Biochemist: The target is a short subunit dehydrogenase from the Terrabacteria group.

Target sequence: MVLNSLSKSVVVVTGASSGIGRATALAFADQGSAVVVAARRKEPLDELVEECRQRGTAAIPVPTDVVDEEAVRQLARTAVDRLGRIDVWVNNAAVTLFARIEDAPMDAFRRVIDTNLFGYLHGARAVLPIFAAHAPRRRRCRCAGRGSTRASR

Starting minibinder: MKLSKKEREELVASIVKKAREEYIKKHGLKPDELNAIIAKLLSKILKSPTFVSGGNPVNIEVRD

This is the structural model for those sequences.
Amino acid sequence: MVLNSLSKSVVVVTGASSGIGRATALAFADQGSAVVVAARRKEPLDELVEECRQRGTAAIPVPTDVVDEEAVRQLARTAVDRLGRIDVWVNNAAVTLFARIEDAPMDAFRRVIDTNLFGYLHGARAVLPIFAAHAPRRRRCRCAGRGSTRASR
Amino acid sequence: MKLSKKEREELVASIVKKAREEYIKKHGLKPDELNAIIAKLLSKILKSPTFVSGGNPVNIEVRD
């Protein structure tokens, strides 16, 4: 383990309340990252945050449904507002469909697409402008005027 | 900054992969074919590390 190799980095993890997402958030905490952990329900996130803090790092719970693009934008804004930056964004909020094609209601298929595809696009669309705005050598372009819902003000 | 963006992506991906592998060994999760297809699509759209391990896709965006 390389202690402090990601010290001062800020990592956002979606789907962080259980399973692989939870394990991922803890792995980043072990590397010295501050973590912003997102999932639909707050209570499992609070438990995860406590575990991250016991590992010596800052942790913030943000209840978020990745299907809602504005909620994902707010997740990114919260990370910047509370921790000053985002260095890594992990899209991990996903669902699995185990039913035969003829047995599952169409809503189940729609949920997979909305969560696993569009939810991940929402994450990328929220964080990539933030990465571009932090670029040190660019004059920051104010081209995203009044018609923008950007948090990067 | 000593690590390049590519090196940081590899480091982040290795952390995520290790956490997923440990979880999968413990719980026996299996890949889902639909999610593998979604991961390939995301990989082409986003040009950032995207893979399937333990049934569900994961995608990583790393700051330049």

Every structure and binding outcome here is computed rather than measured.

What happens with p.Asn35Asp and p.Arg63Pro in the binder?

Structural biologist: Asn35 hydrogen-bonds to the target's Asn116 and Val95 backbone. Arg63 makes a salt bridge and backbone hydrogen bond with target Asp87. The variant ranks far worse, with no reliable pose. Both swaps remove hydrogen-bond donors, so either could be responsible.

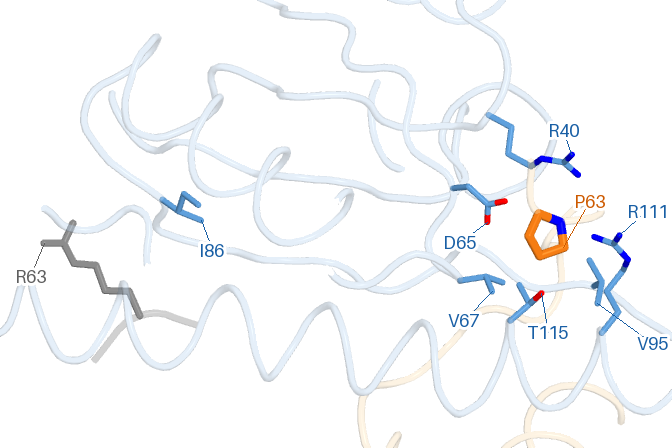
Swap p.Arg63Pro overlaid on the earlier pose, old side chain gray, new orange, and target residues, including Ile86 and Val95, blue. These views use one predicted model apiece and draw its polar contacts as dashes; a bond that most other predictions lack is treated as absent in the text.

Biochemist: What about p.Ile24Leu?

Structural biologist: Ile24 only grazes target Ile20. Predicted affinity falls sharply, and the binder's placement becomes uncertain. That marginal contact doesn't explain the drop.

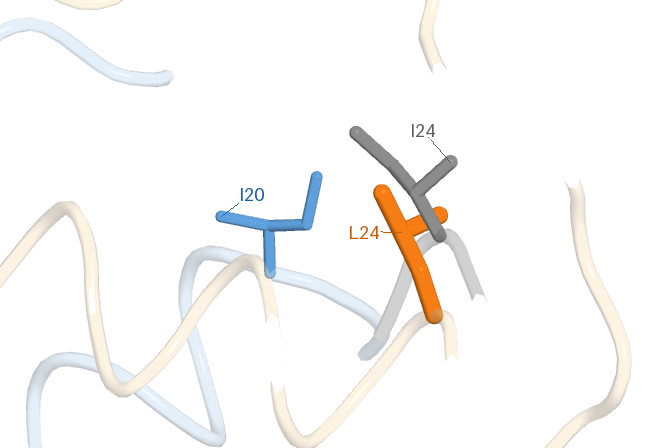
Swap p.Ile24Leu beside target Ile20.

Biochemist: And p.Leu11Phe with p.Leu42Ser?

Structural biologist: Leu11 touches target Leu6, while Leu42 rests against target Leu117, Tyr120 and Leu121. This scores far below the start and has no dependable pose. Serine may leave that hydrophobic patch uncovered, or phenylalanine may crowd its neighbors.

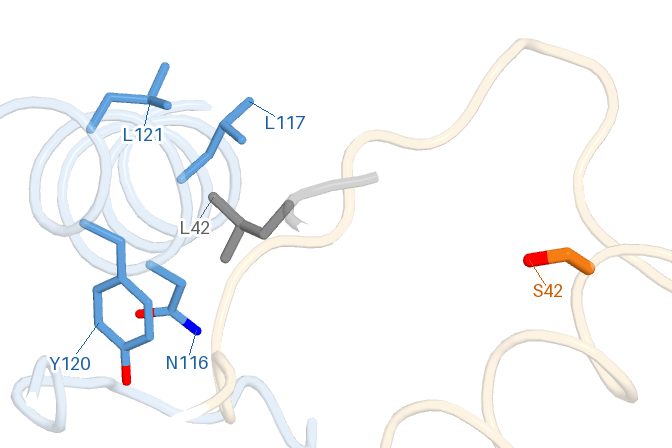
Swap p.Leu42Ser overlaid on the earlier pose, near target Leu117, Tyr120 and Leu121.

Biochemist: How does p.Leu41Arg fare?

Structural biologist: Leu41, in the second helix, contacts target Leu117. The variant underperforms badly in silico. No convincing pose emerges, but a charge probably suits this nonpolar surface poorly.

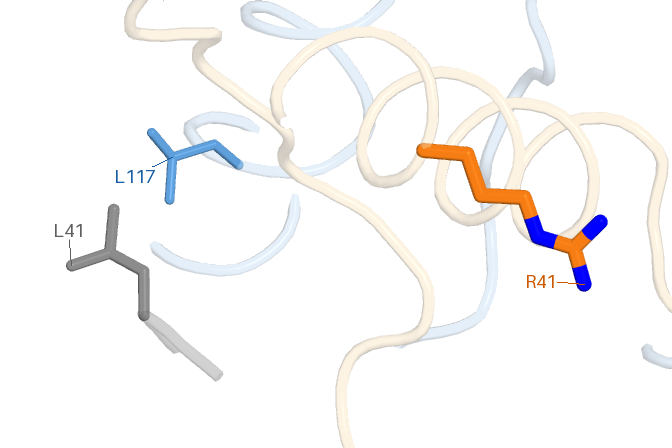
Swap p.Leu41Arg overlaid on the earlier pose, beside target Leu117.

Biochemist: What about p.Arg20Lys plus p.Arg63Asn?

Structural biologist: Arg20 touches target Ile20 and hydrogen-bonds to target Asn92. Arg63 lies against target Asp87, Phe131 and His134. The pair ranks far worse, leaving the binding geometry unresolved. The shorter side chains may fail to reach their polar partners.

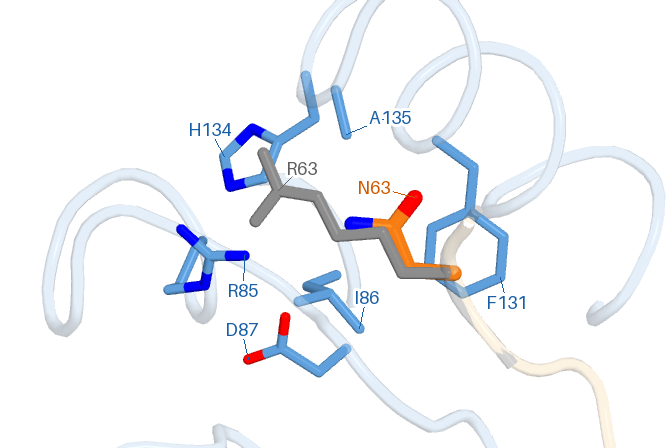
Swap p.Arg63Asn near target Asp87, Phe131 and His134.

Biochemist: And p.Val12Ala with p.Glu61Leu?

Structural biologist: Val12, in the first helix, meets target Phe28 and Val88. Glu61, on a strand, pairs with the backbone of target Trp89 and touches target Val127. The modelled interaction gets much stronger, making this the current lead.

Ala12 keeps both contacts. Leu61 keeps glutamate's and adds packing against target Trp89 and Ala124. Elsewhere, binder Leu3 and Val58 reach target Ser5 and Asn92 respectively, while binder Arg20 loses its hydrogen bond. Leucine plausibly suits these hydrophobic surroundings better than a carboxylate, though neither swap is tested alone.

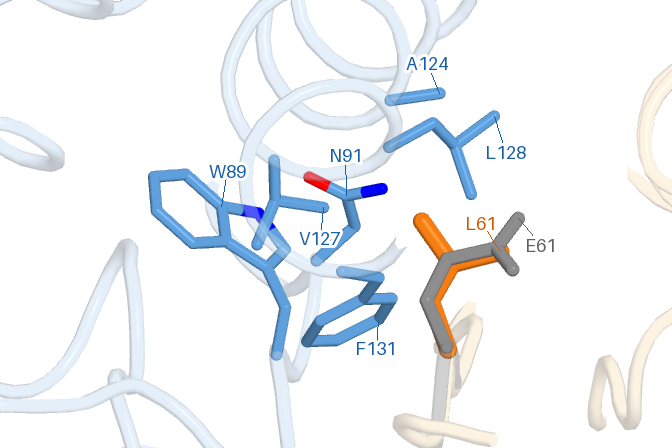
Swap p.Glu61Leu among target Trp89, Ala124 and Val127.

Biochemist: From that lead, what do p.Tyr23Asn and p.Asn56Asp do?

Structural biologist: Tyr23 covers target Gly19 and Ile20. Asn56 touches target Ala94 and hydrogen-bonds to target Thr96. Predicted affinity falls. Asn23 now meets target Ile20 and Ala23, while Asp56 keeps the same partners. The cost could come from losing the aromatic ring or adding a charge.

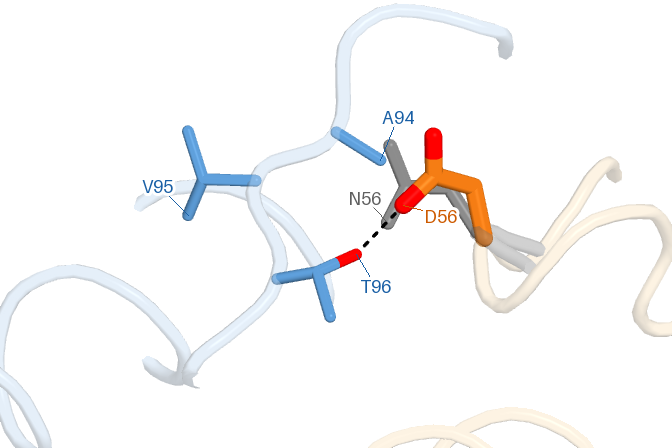
Swap p.Asn56Asp beside target Ala94, Val95 and Thr96.

Biochemist: What about p.Arg20His?

Structural biologist: In the current lead, Arg20 leans on target Ile20. The variant ranks far worse. Histidine keeps that contact and hydrogen-bonds to target Thr24, but binder Ala12 and Val58 lose target Val88 and Asn92 respectively. The ring may substitute poorly for arginine's reach and charge.

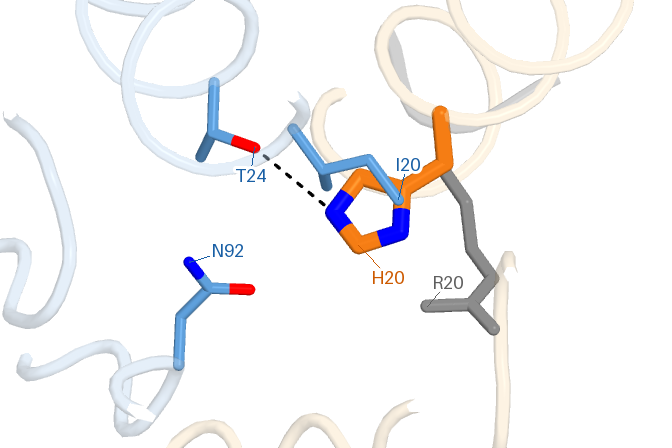
Swap p.Arg20His with target Ile20, Thr24 and Asn92.

Biochemist: And p.Val58Phe with p.Val62Gln?

Structural biologist: These strand valines contact target Asn92 and Val88 respectively. The modelled interaction gets much weaker, with no trustworthy placement. Beta-branched residues favor strands, so replacing both might disturb pairing with the target.

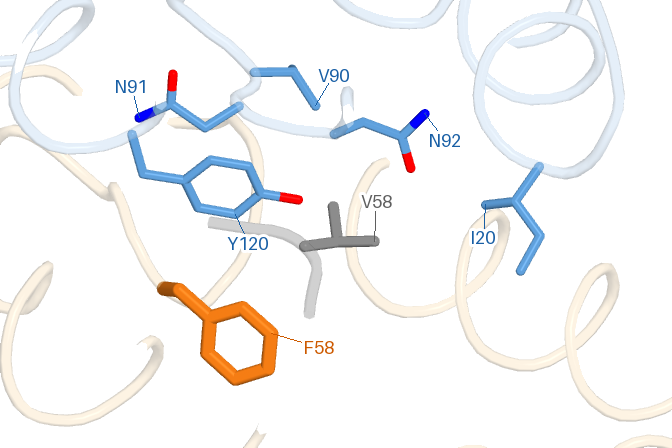
Swap p.Val58Phe overlaid on the earlier pose, near target Val90, Asn91 and Asn92.

Biochemist: How about p.Leu46Met and p.Arg63His?

Structural biologist: Leu46 touches target Ala124, and Arg63 has its salt bridge to target Asp87. This scores below the current lead. Met46 adds target Tyr120 and Leu121, while His63 hydrogen-bonds to target Arg85 but lacks the salt bridge. Binder Asp32 also loses its hydrogen bond to the target's Leu97 backbone. Those losses may outweigh the gains.

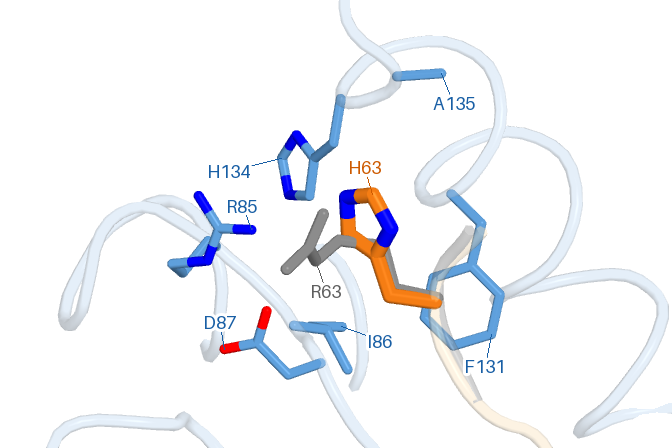
Swap p.Arg63His near target Arg85, Asp87 and His134.

Biochemist: What happens with p.Val16Ala and p.Arg63Tyr?

Structural biologist: Val16 sits against target Phe28, and Arg63 pairs with target Asp87. Predicted affinity falls steeply. Ala16 loses its aromatic partner and merely brushes target Thr24. Tyr63 preserves the packing and backbone bond, but not the salt bridge. Either loss could matter.

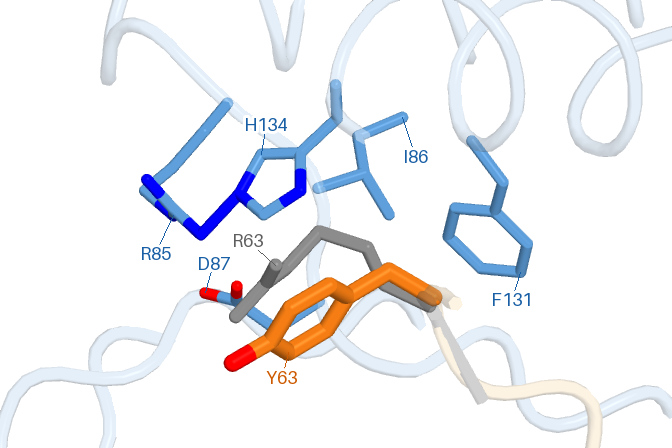
Swap p.Arg63Tyr beside target Asp87, Phe131 and His134.

Biochemist: And p.Ile38Met?

Structural biologist: Ile38, in the second helix, nestles among target Ile113, Asn116 and Leu117. The variant ranks far worse. Methionine touches target Val112 and Ile113 instead, and binder Lys30 loses target Phe98. Compact, branched isoleucine probably fills this site better.

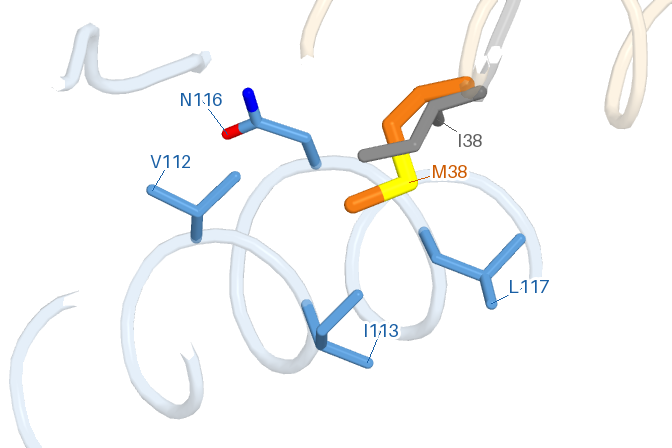
Swap p.Ile38Met among target Val112, Ile113, Asn116 and Leu117.

Biochemist: What does p.Leu42Phe do?

Structural biologist: Leu42 covers target Leu117, Tyr120 and Leu121. This scores far below the current lead. Phenylalanine keeps those partners, but binder Leu41 separates from target Leu117, suggesting that the ring is too bulky.

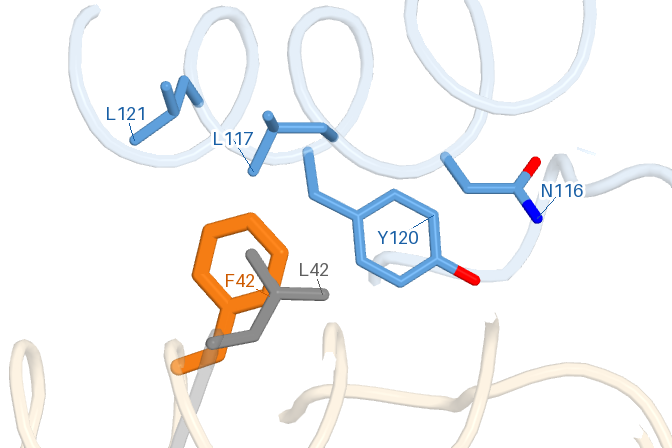
Swap p.Leu42Phe against target Leu117, Tyr120 and Leu121.

Biochemist: What about p.Ser43Pro?

Structural biologist: Ser43, in the second helix, has no consistent target contact. The variant underperforms heavily in silico. Proline has none either, but binder Lys30, Asp32 and Leu41 lose packing against target Phe98, Thr96 and Leu117 respectively. Proline this far into a helix probably distorts it.

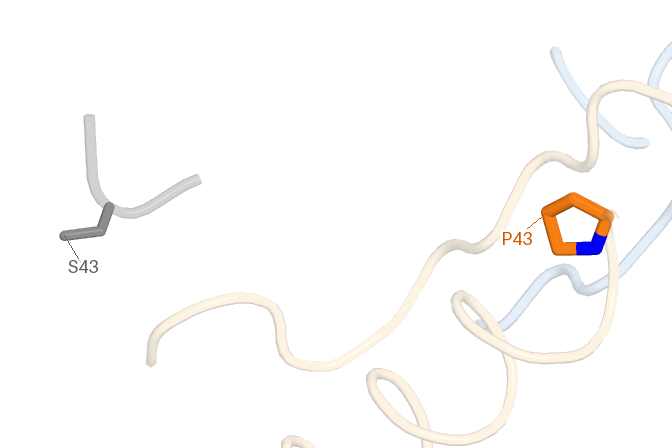
Swap p.Ser43Pro, with the old binder overlaid on the new pose and no target residue close enough to draw.

Biochemist: And p.Glu33Pro?

Structural biologist: Glu33, in the same helix, also lacks a lasting target contact. Predicted affinity rises, and this becomes the current lead. Pro33 adds no contact, and binder Leu3 loses target Ser5, so contacts don't explain the gain. At the helix's start, proline needs no backbone hydrogen-bond donor and may steady the fold.

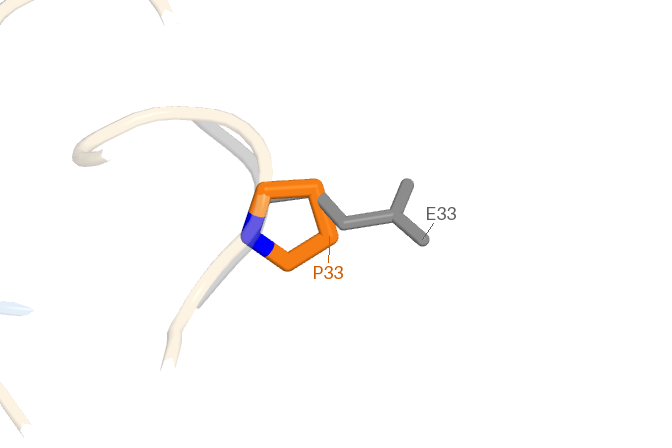
Swap p.Glu33Pro, with no target residue close enough to draw.

Biochemist: How does p.Asp32Lys fare?

Structural biologist: Asp32, in the loop between the helices, touches target Thr96. The variant ranks worse. Lysine keeps that contact and adds target Phe98, with some contact shuffling elsewhere. Aspartate may better stabilize the start of the following helix, though the contacts offer no clear reason.

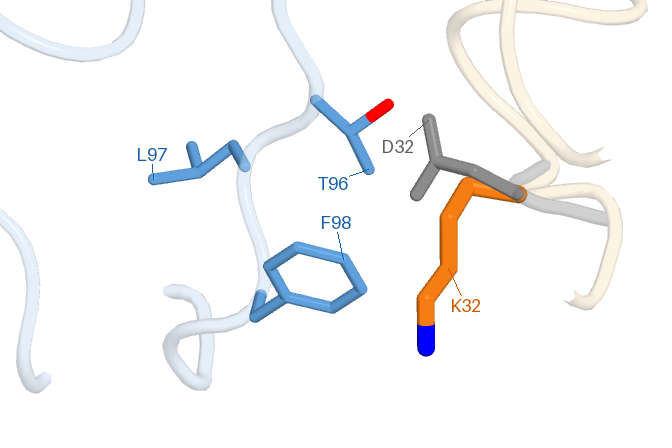
Swap p.Asp32Lys near target Thr96, Leu97 and Phe98.

Biochemist: What about p.Asn56Ile?

Structural biologist: Asn56, on the strand, meets target Ala94 and hydrogen-bonds to target Thr96. This outperforms the current lead in silico and replaces it. Isoleucine trades those interactions for packing against target Ile20 and Thr96. Some packing disappears elsewhere, but binder Leu29 reaches target Ile20, and binder Arg20 regains its bond to target Asn92. A small hydrophobic cluster may be worth more than asparagine's hydrogen bond.

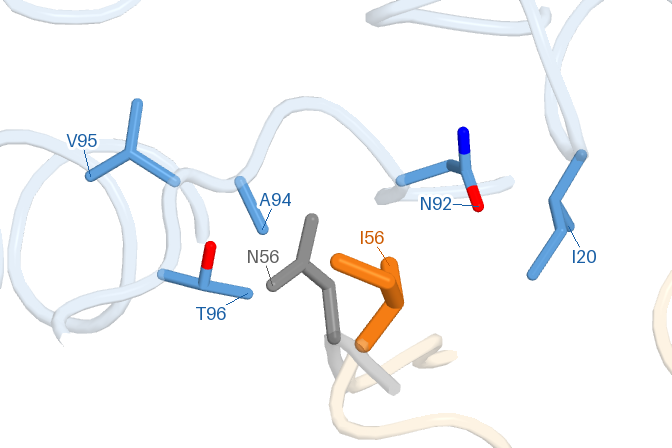
Swap p.Asn56Ile among target Ile20, Ala94 and Thr96.

Biochemist: And p.Val62Phe?

Structural biologist: Val62 rests on target Val88. The modelled interaction gets weaker. Phenylalanine keeps that contact, but the newly gained interactions of binder Arg20 and Leu29 vanish, perhaps because its bulk shifts the binder.

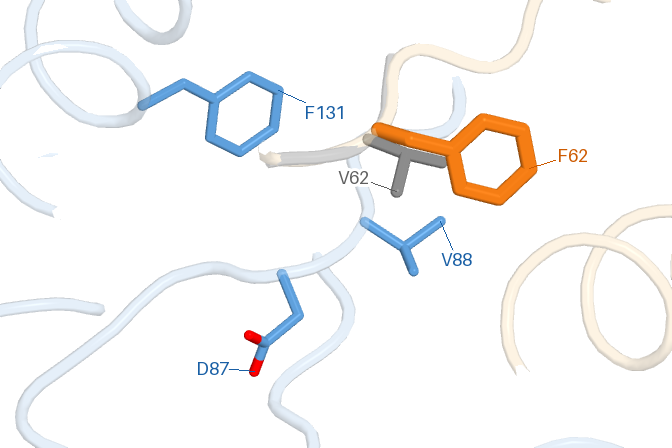
Swap p.Val62Phe beside target Asp87, Val88 and Phe131.

Biochemist: Which design ranks best overall?

Structural biologist: The one carrying p.Val12Ala, p.Glu33Pro, p.Asn56Ile and p.Glu61Leu. It scores far above the start, with a confidently predicted interface.

Its sequence: MKLSKKEREELAASIVKKAREEYIKKHGLKPDPLNAIIAKLLSKILKSPTFVSGGIPVNILVRD

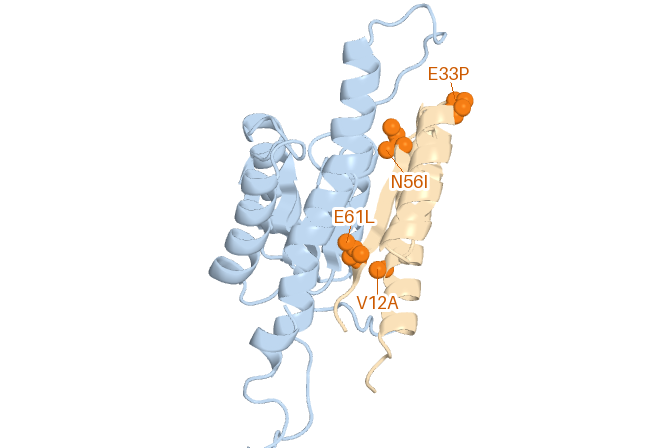
The final complex, with the target pale blue, the binder pale orange and side chains changed from the start as orange spheres.

Biochemist: So what does this target want from a binder?

Structural biologist: The predictions favor closely fitting aliphatic side chains: binder Ile38, Leu41 and Leu42 around target Leu117, binder Ile56 against target Ile20, and binder Val62 on target Val88. They also favor keeping binder Arg20, Ile24 and Asp32, with Pro33 opening the second helix.

Paired swaps give less certain support for binder Ala12 and Val16 against target Phe28, binder Leu61 on the strand pairing with target Trp89, binder Asn35 bonding to target Asn116, and binder Arg63 bridging to target Asp87.

In the binder, the predictions argue against phenylalanine at 42 or 62, methionine at 38, positive charge at 32 or 41, and proline deep within the second helix.